Designing a minibinder against a bacterial phasin

The target is a bacterial protein of the phasin family, possibly just one domain of it. Phasins are known for coating the polyester storage granules of bacteria.

Target sequence: MKLWDSLQRGMEAGFDAAITAVHTITEKAGESIELTRLRREKTRYETQLTRLLAELGNAVYEKISRDQLDKVSEELGVRNKITDIAEKEARMAEIDKKLSKELKAQKR

The starting design is a helical minibinder of 84 residues: SDDDEIDREIEELIRAIRGLVRPGSEYAEDMDDEEKEAALKRIEKRFKSLVKKAKNAKNKKKLKLQLYFAAAKLIILVFKLKDQ

A model of the two together, with the target as the first chain:
Amino acid sequence: MKLWDSLQRGMEAGFDAAITAVHTITEKAGESIELTRLRREKTRYETQLTRLLAELGNAVYEKISRDQLDKVSEELGVRNKITDIAEKEARMAEIDKKLSKELKAQKR
Amino acid sequence: SDDDEIDREIEELIRAIRGLVRPGSEYAEDMDDEEKEAALKRIEKRFKSLVKKAKNAKNKKKLKLQLYFAAAKLIILVFKLKDQ
């Protein structure tokens, strides 16, 4: 399941799509302490990613509006935010792997 | 309506950006670095045009949010290409 594809679909894919995808996954899985913990952890990363993407987008959007896009590529804050986003995406991929393994182990 | 057309253009822009970053794409594998840079410049021009259109749109808050996500993906693509 690719949550980012859901976020890219349209005008209403922003923050609400990330939260909706998390609720859908929770409803499909049986409850266990480990599954609940993993889903809560995934939700925290999804919320952080959505905020980071919106902040990054706002920074780039404002620079384009002021004809200053060339200055964005050299800003240390932009590089740091991109790195943070990549790290959070990697952590979510790890959580998705753990969720898949836990669902197989829990079977029903 | 004008807002619906801008929305569709933003979706096409996001799709174009994603096409440049997908490994294994038949289209992306045929492009050398010079062709990728030209495609990136065309995407940047389309983005600037859409920013101007969105500022004059009736539903500008919604379109601005979509452009935020497109902008984030665009700058990430730029950094990935520069790291190549």
């Amino acid at each position: 399941m690719k949550l980012w594809d859901s976020l890219q679909r349209g005008m209403e894919a922003g923050f609400d799509a990330a939260i909706t995808a998390v609720h859908t996954i929770t409803e499909k899985a049986g409850e266990s302490i480990e599954l609940t913990r993993l889903r809560r952890e995934k939700t925290r990363y999804e919320t952080q990613l959505t905020r980071l993407l919106a902040e990054l987008g706002n920074a780039v959007y404002e620079k384009i509006s002021r004809d200053q896009l060339d200055k964005v590529s050299e800003e240390l804050g932009v590089r740091n935010k991109i790195t943070d986003i990549a790290e959070k995406e990697a952590r979510m991929a790890e959580i998705d792997k753990k969720l898949s393994k836990e669902l197989k182990a829990q079977k029903r | 309506s004008d807002d619906d057309e801008i929305d569709r253009e933003i979706e096409e822009l996001i799709r174009a950006i994603r096409g440049l970053v997908r490994p294994g794409s038949e289209y992306a594998e045929d492009m050398d670095d010079e062709e990728k840079e030209a495609a990136l410049k065309r995407i940047e021009k389309r983005f600037k045009s859409l920013v101007k259109k969105a500022k004059n749109a009736k539903n500008k808050k919604k379109l601005k949010l979509q452009l935020y996500f497109a902008a984030a993906k665009l700058i990430i693509l730029v950094f990935k290409l520069k790291d190549q």

The site is a largely nonpolar helical surface that includes the target's Leu53, Leu56, Gly57, Val60, Tyr61, Ile64 and Ile82. The starting design meets it with its third and fourth helices. All structures and effects described here come from computation, not from experiment. Every substitution is in the binder, and each mutant is compared with the parent sequence, meaning the best design up to that point.

Mutant 1. Phe69Met replaces a ring on the fourth helix that rests against the target's Leu53. The change is predicted to be harmless but no help, so the parent sequence stays. Methionine still reaches Leu53, although the binder shifts and its Phe79 loses some packing. A flexible nonpolar chain seems an adequate stand-in for the ring.

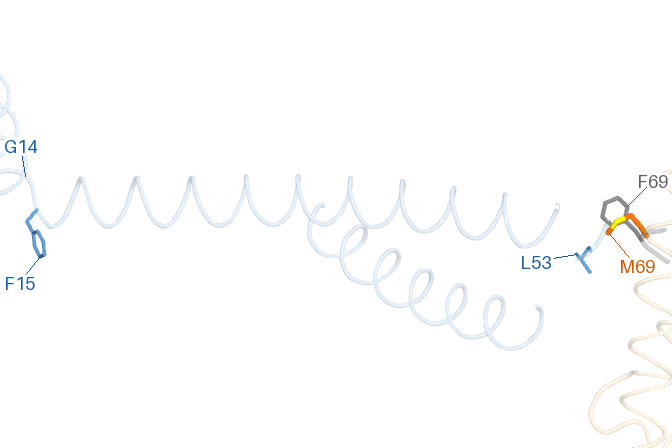
Phe69Met near the target's Gly14, Phe15 and Leu53, with the old side chain in gray, the new one in orange and target residues in blue. Dashes in these pictures mark polar contacts in a single prediction; the text goes by what most predictions agree on, which may be fewer bonds.

Mutant 2. Asp7Ser, Lys55Glu, Phe69Met and Ile76Trp come together. Asp7 and Lys55 have no stable contact with the target, while Phe69 touches its Leu53 and Ile76 its Leu56 and Ile82. The set is predicted to destabilize the complex severely and is dropped. No reliable binding arrangement emerges. Phe69Met was tolerated alone, so the bulky tryptophan is a reasonable suspect, though it is not tested separately.

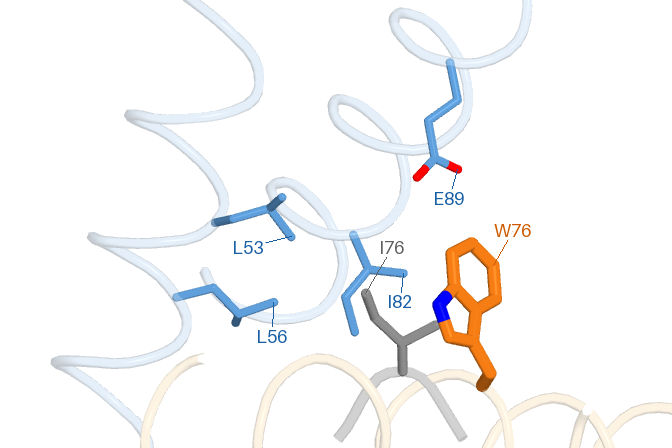
Ile76Trp, overlaid on the parent's pose, with the target's Leu53, Leu56, Ile82 and Glu89.

Mutant 3. Glu11Asp shortens an acidic side chain on the first helix that has no lasting contact with the target. This mutant is a poorer predicted binder and is set aside. Its placement is uncertain, and the parent's contacts do not explain why. Aspartate favors helices less than glutamate does, which might matter.

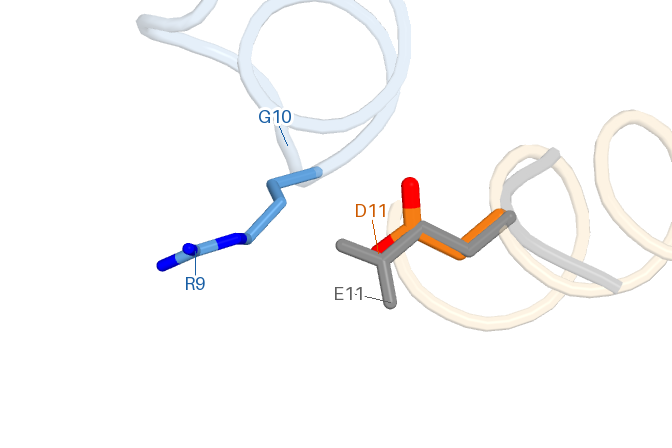
Glu11Asp, overlaid on the parent's pose, near the target's Arg9 and Gly10.

Mutant 4. Glu44Val, Phe47Leu and Val51Ala alter the third helix, and Gln66Glu the fourth. Glu44 lies against the target's Leu69, Phe47 against its Tyr61 and Ile64, and Val51 against Tyr61; Gln66 has no regular partner. The combination underperforms in silico and is discarded. It cannot be placed with confidence. Thinner packing around the target's Tyr61 is one possible cause.

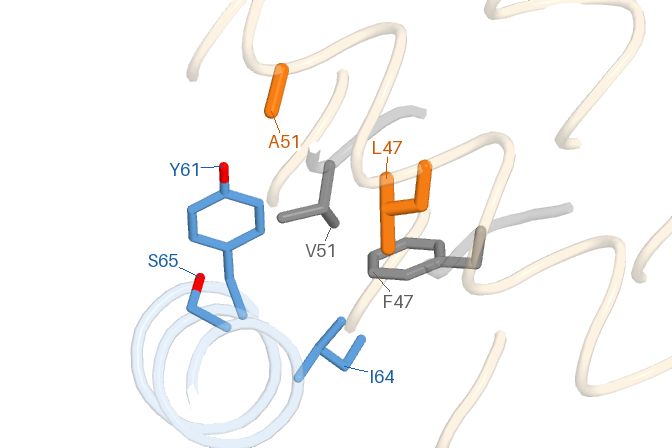
Phe47Leu and Val51Ala beside the target's Tyr61, Ile64 and Ser65.

Mutant 5. Phe47Ile changes only the ring that meets the target's Tyr61 and Ile64. The mutant is predicted to bind worse, and Phe47 stays. Again there is no dependable model of the complex. Isoleucine is also nonpolar, so the phenyl ring's reach and flat shape probably matter here.

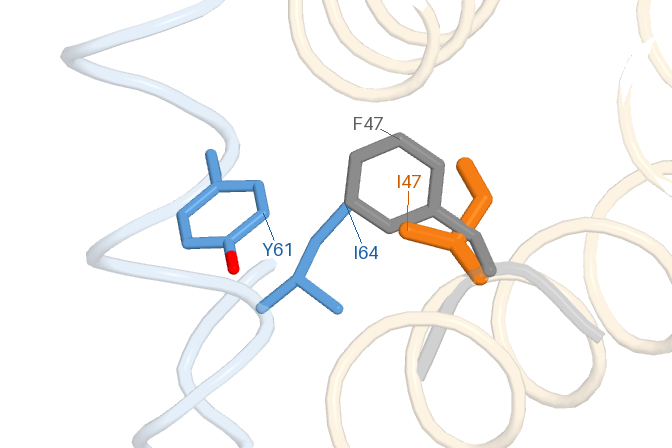
Phe47Ile with the target's Tyr61 and Ile64.

Mutant 6. Ile76Arg puts a long, positive side chain where isoleucine touches the target's Leu56 and Ile82. It is predicted to stabilize the complex, and the mutant becomes the parent sequence. Arginine gives up Leu56, keeps Ile82 and forms a salt bridge with the target's Glu89. The binder also shifts, bringing its Glu44 near the target's like-charged Asp67. Arginine likely suits this border of the nonpolar patch because its stem can pack while its tip reaches an acid.

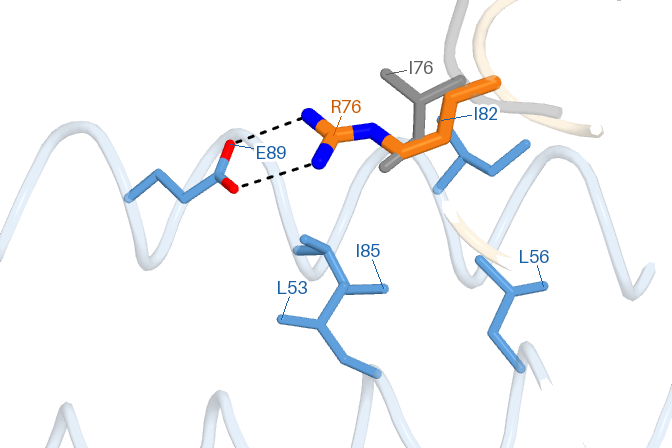
Ile76Arg among the target's Leu53, Leu56, Ile82, Ile85 and Glu89.

Mutant 7. Ala71Asp swaps the methyl group that sits against the target's Gly57 and Val60 for a carboxylate. This is predicted to be very harmful and is not kept. No convincing complex results. Glycine lets a partner helix come very close, which probably leaves neither room nor water for a charged group.

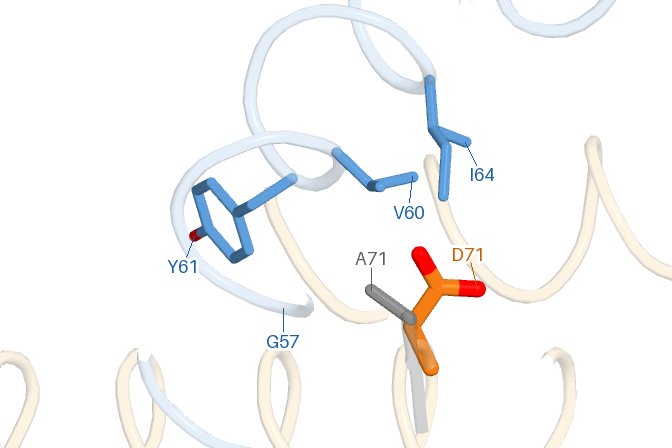
Ala71Asp, overlaid on the parent's pose, facing the target's Gly57, Val60, Tyr61 and Ile64.

Mutant 8. The substitutions are Asp4Glu, Glu44Lys, Leu65Tyr and Lys73Tyr. Asp4 and Lys73 have no steady partners, Leu65 grazes the target's Ala54, and Glu44 touches the target's Leu69 close to Asp67. The mutant is a better predicted binder, and all four carry forward. Tyr65 packs against Ala54, while Tyr73 lies on the target's Leu53 and hydrogen-bonds to its Glu89. Lys44 keeps the Leu69 contact without the repulsion, Glu4 stays unengaged, and the binder's Ala71 loses touch with the target's Val60. Added packing and charge relief could both contribute, but their shares cannot be separated.

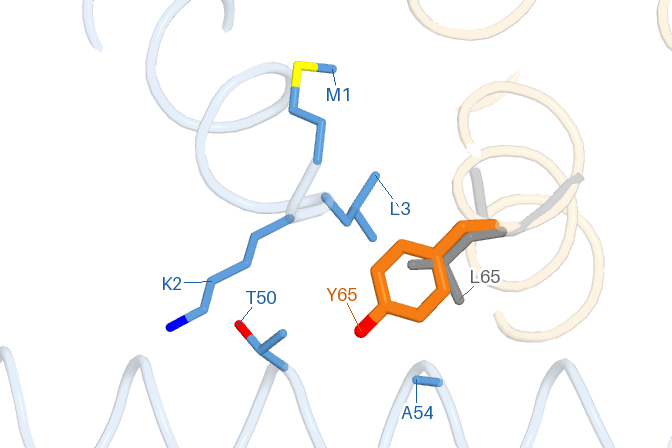
Leu65Tyr, with the old binder overlaid on the new pose, near the target's Leu3, Thr50 and Ala54.

Mutant 9. Tyr68Asn, Phe69Lys, Leu74Ser and Phe79Tyr all fall on the fourth helix. Tyr68 covers the target's Gly57, Asn58 and Tyr61, with a hydrogen bond to Asn58. Phe69 meets the target's Thr50, Leu53 and Ala54; Leu74 its Ile64 and Leu69; and Phe79 its Ser73, Val78, Arg79 and Ile82. The mutant is predicted to bind far worse and is rejected. It finds no trustworthy position, plausibly because so much of the packing face turns polar at once.

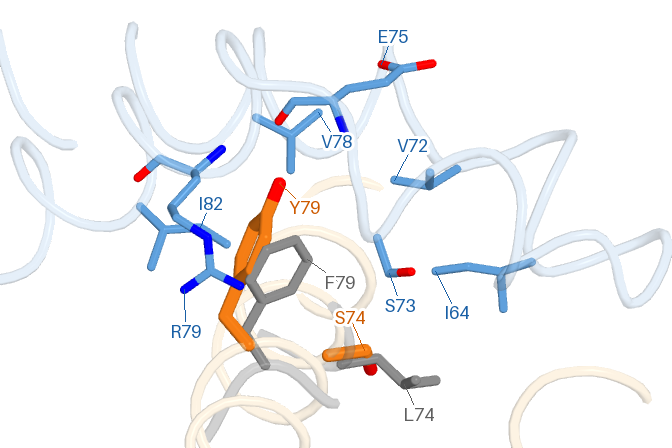
Phe79Tyr and Leu74Ser, overlaid on the parent's pose, with target residues including Ile64, Ser73, Val78 and Ile82.

Mutant 10. Phe79Val shrinks the side chain that touches the target's Ser73, Val78, Arg79 and Ile82. It outperforms the parent sequence in silico by a wide margin and takes its place. Valine retains only Ser73 and Ile82, but the binder's Lys82 gains a salt bridge to the target's Glu74 and a hydrogen bond to the backbone of its Asp70. The ring may have been propping the end of the helix away from these partners.

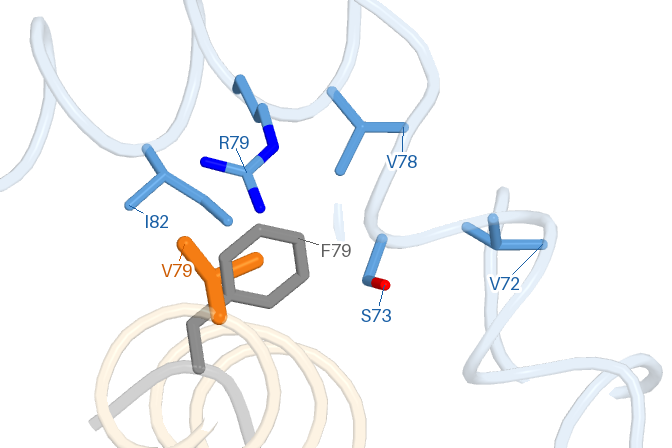
Phe79Val beside the target's Val72, Ser73, Val78, Arg79 and Ile82.

Mutant 11. Phe69Lys now appears alone, at a ring that in this parent touches the target's Leu7, Met11, Thr50 and Leu53. The substitution is predicted to destabilize the complex, so phenylalanine remains. Lysine holds on to Leu53 only, and the binder's Lys64 loses contact with the target's Tyr61. Since methionine was tolerated earlier, the position appears to need nonpolar character more than a ring.

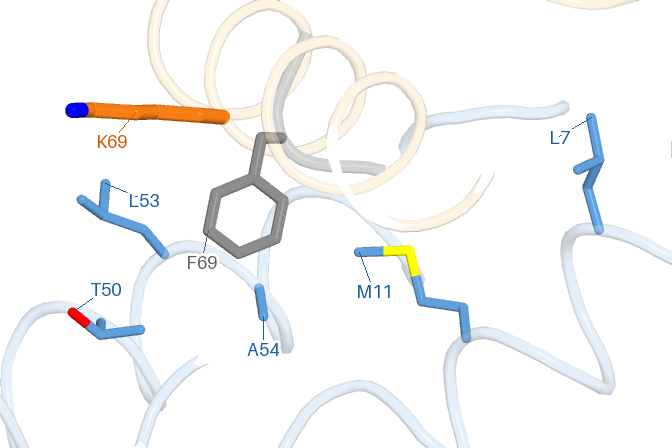
Phe69Lys with the target's Leu7, Met11, Thr50, Leu53 and Ala54.

Mutant 12. Leu74Ile moves the branch point of a side chain lying on the target's Ile64 and Leu69. Predicted binding is about the same, and the parent sequence stands. Isoleucine keeps only Ile64, while the binder's Lys44 picks up Leu69 and its Lys48 meets the target's Ser65. These gains may offset the loss.

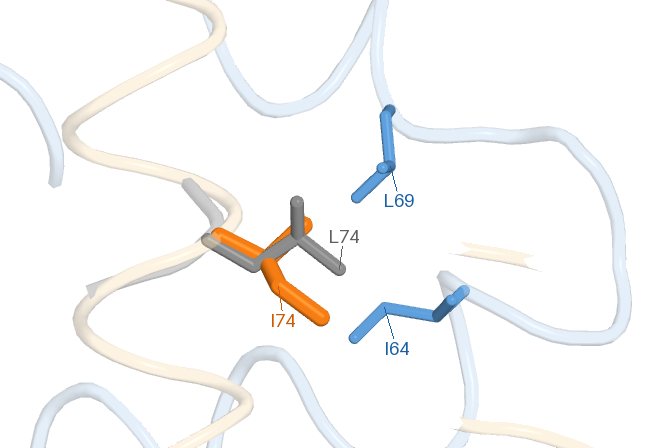
Leu74Ile with the target's Ile64 and Leu69.

Mutant 13. This one combines Phe47Leu, Ala71Tyr, Val78Thr and Val79Ala. Phe47 contacts the target's Tyr61 and Ile64, Ala71 its Gly57, and Val79 its Ser73 and Ile82; Val78 only brushes its Leu69, Asp70 and Ser73. The result is a much poorer predicted binder and goes no further. Its position on the target is unresolved. Tyrosine may be too large for the gap over Gly57, though losing the Phe47 ring or either valine could also contribute.

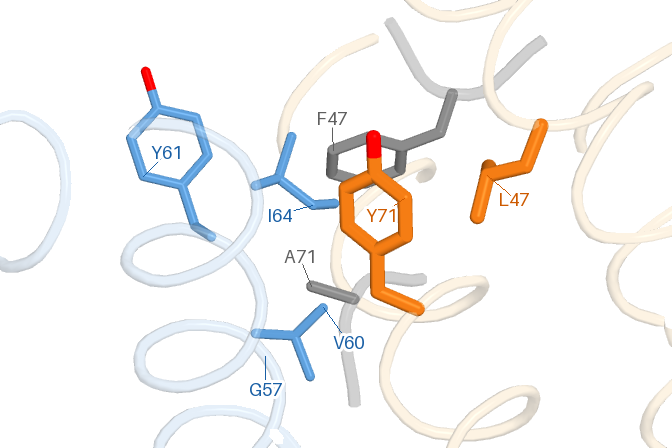
Ala71Tyr and Phe47Leu near the target's Gly57, Val60, Tyr61 and Ile64.

Mutant 14. Arg15Lys exchanges one positive residue for another on the first helix, where arginine now leans on the target's Trp4. It is predicted to be neutral and is not adopted. Lysine makes the same contact, suggesting that either long, positive chain can lie along the indole ring.

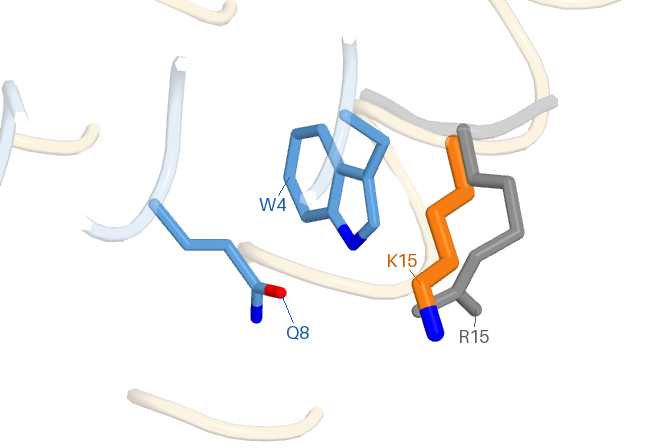
Arg15Lys beside the target's Trp4 and Gln8.

Mutant 15. Asp32Ser, Val51Ala, Tyr65Phe and Arg76Met are made together. Asp32 sits in a loop without a steady contact, and Val51 touches the target's Tyr61. Tyr65 meets the target's Met11, Gly14, Phe15 and Ala54, while Arg76 packs on its Ile82 and pairs with its Glu89. The mutant performs about as well as the parent sequence in silico and does not replace it. Ser32 stays free, Ala51 only skims Tyr61, and Phe65 keeps Met11 and Ala54. Met76 loses the salt bridge but touches both Ile82 and Ile85 of the target, so nonpolar packing may substitute for the charge pair.

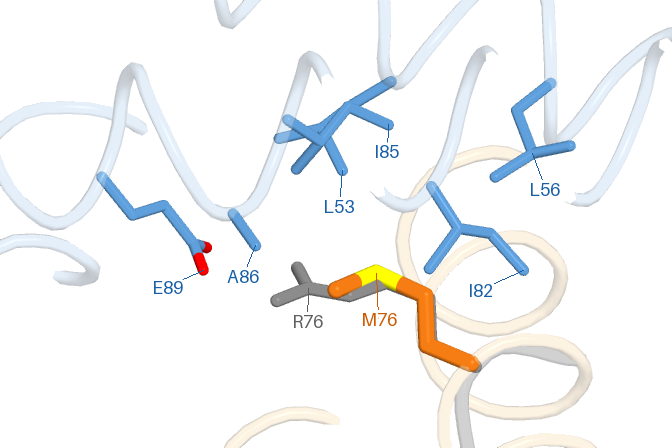
Arg76Met with target residues including Leu56, Ile82, Ile85 and Glu89.

Mutant 16. Val51Ala, on its own, trims a contact with the target's Tyr61. The change is predicted to be harmless, with no gain, and valine is retained. Alanine hardly reaches the ring, while the binder's Ile75 adds a contact with the target's Leu69. Position 51 thus seems less demanding than position 47, and is unlikely to explain mutant 4 by itself.

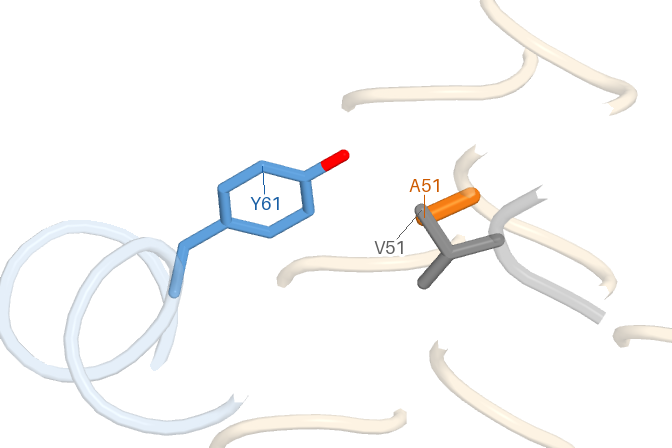
Val51Ala next to the target's Tyr61.

Mutant 17. Tyr68Ile removes the ring that covers the target's Gly57, Asn58 and Tyr61, along with its hydrogen bond to Asn58. The mutant is predicted to bind neither better nor worse, leaving the parent sequence in place. Isoleucine packs against all three and adds the target's Ala54, which the binder's Tyr65 lets go. With a few other contacts gained nearby, nonpolar coverage appears sufficient without the hydrogen bond.

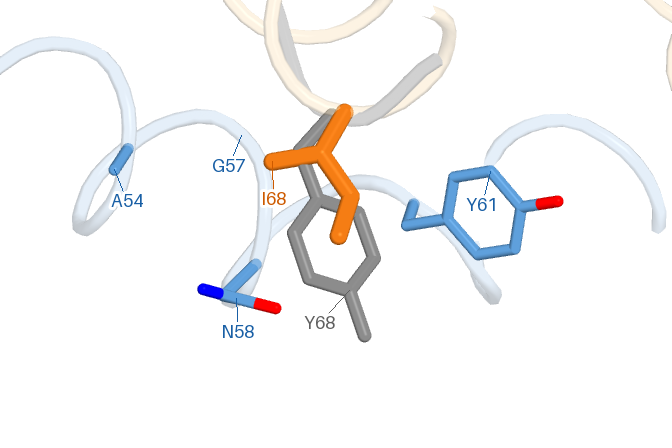
Tyr68Ile with the target's Ala54, Gly57, Asn58 and Tyr61.

Mutant 18. Arg15Gln, Phe47Tyr, Tyr68Arg and Ala71Pro each alter a contact: Arg15 with the target's Trp4, Phe47 with its Tyr61 and Ile64, Tyr68 with its Gly57, Asn58 and Tyr61, and Ala71 with Gly57. The mutant underperforms badly in silico and is dropped. The binder moves, none of the new residues holds a stable contact, and its Lys48 loses a salt bridge to the target's Asp67. Proline may distort the main binding helix, but its effect is not isolated.

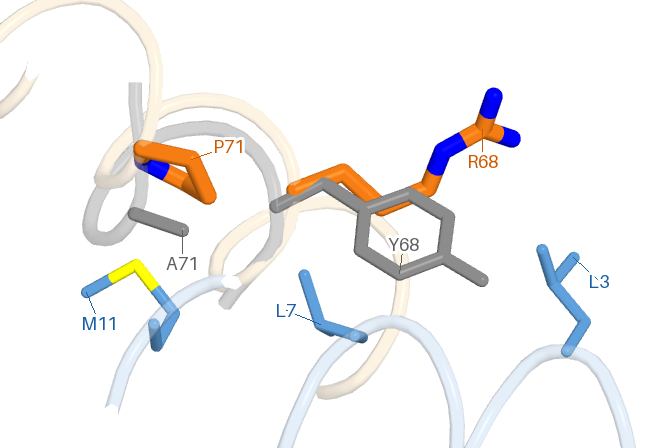
Tyr68Arg and Ala71Pro, with the old binder overlaid on the new pose, near the target's Leu3, Leu7 and Met11.

The best design overall is mutant 10, which carries Asp4Glu, Glu44Lys, Leu65Tyr, Lys73Tyr, Ile76Arg and Phe79Val. It is predicted to bind far better than the starting design, with a confidently modelled interface.

Final sequence: SDDEEIDREIEELIRAIRGLVRPGSEYAEDMDDEEKEAALKRIKKRFKSLVKKAKNAKNKKKLKYQLYFAAAYLIRLVVKLKDQ

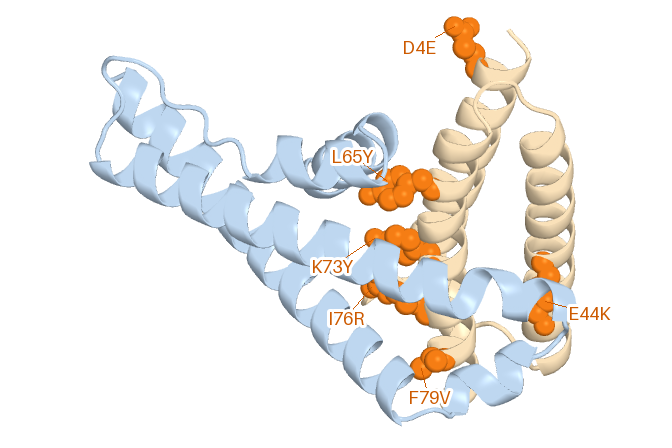
The final complex, with the target in pale blue, the binder in pale orange and the side chains that differ from the start as orange spheres.

The predictions favor a binder whose fourth helix lays a mostly nonpolar face along the target, with Ala71 and Ala72 close against it and Leu74 and Ile75 packing further along. Position 69 suits a sizeable nonpolar residue, position 68 accepts tyrosine or isoleucine, and position 79 does much better with valine than with phenylalanine. On the third helix, Phe47 is the preferred partner for the target's Tyr61 and Ile64. Tyr65 and Tyr73, introduced together, extend the modelled interface to the target's Leu7, Met11 and Phe15, and the binder's first helix covers the target's Trp4.

Around this core, the predictions favor complementary charges: the binder's Lys48, Arg76, Lys82 and Asp83 pair with the target's Asp67, Glu89, Glu74 and Arg79, respectively, although Met76 is tolerated alongside other substitutions. They argue against charge at binder positions 69 and 71, isoleucine at 47 and aspartate at 11. Bulky residues or proline opposite the target's Gly57 also look risky, though these appear only in combinations.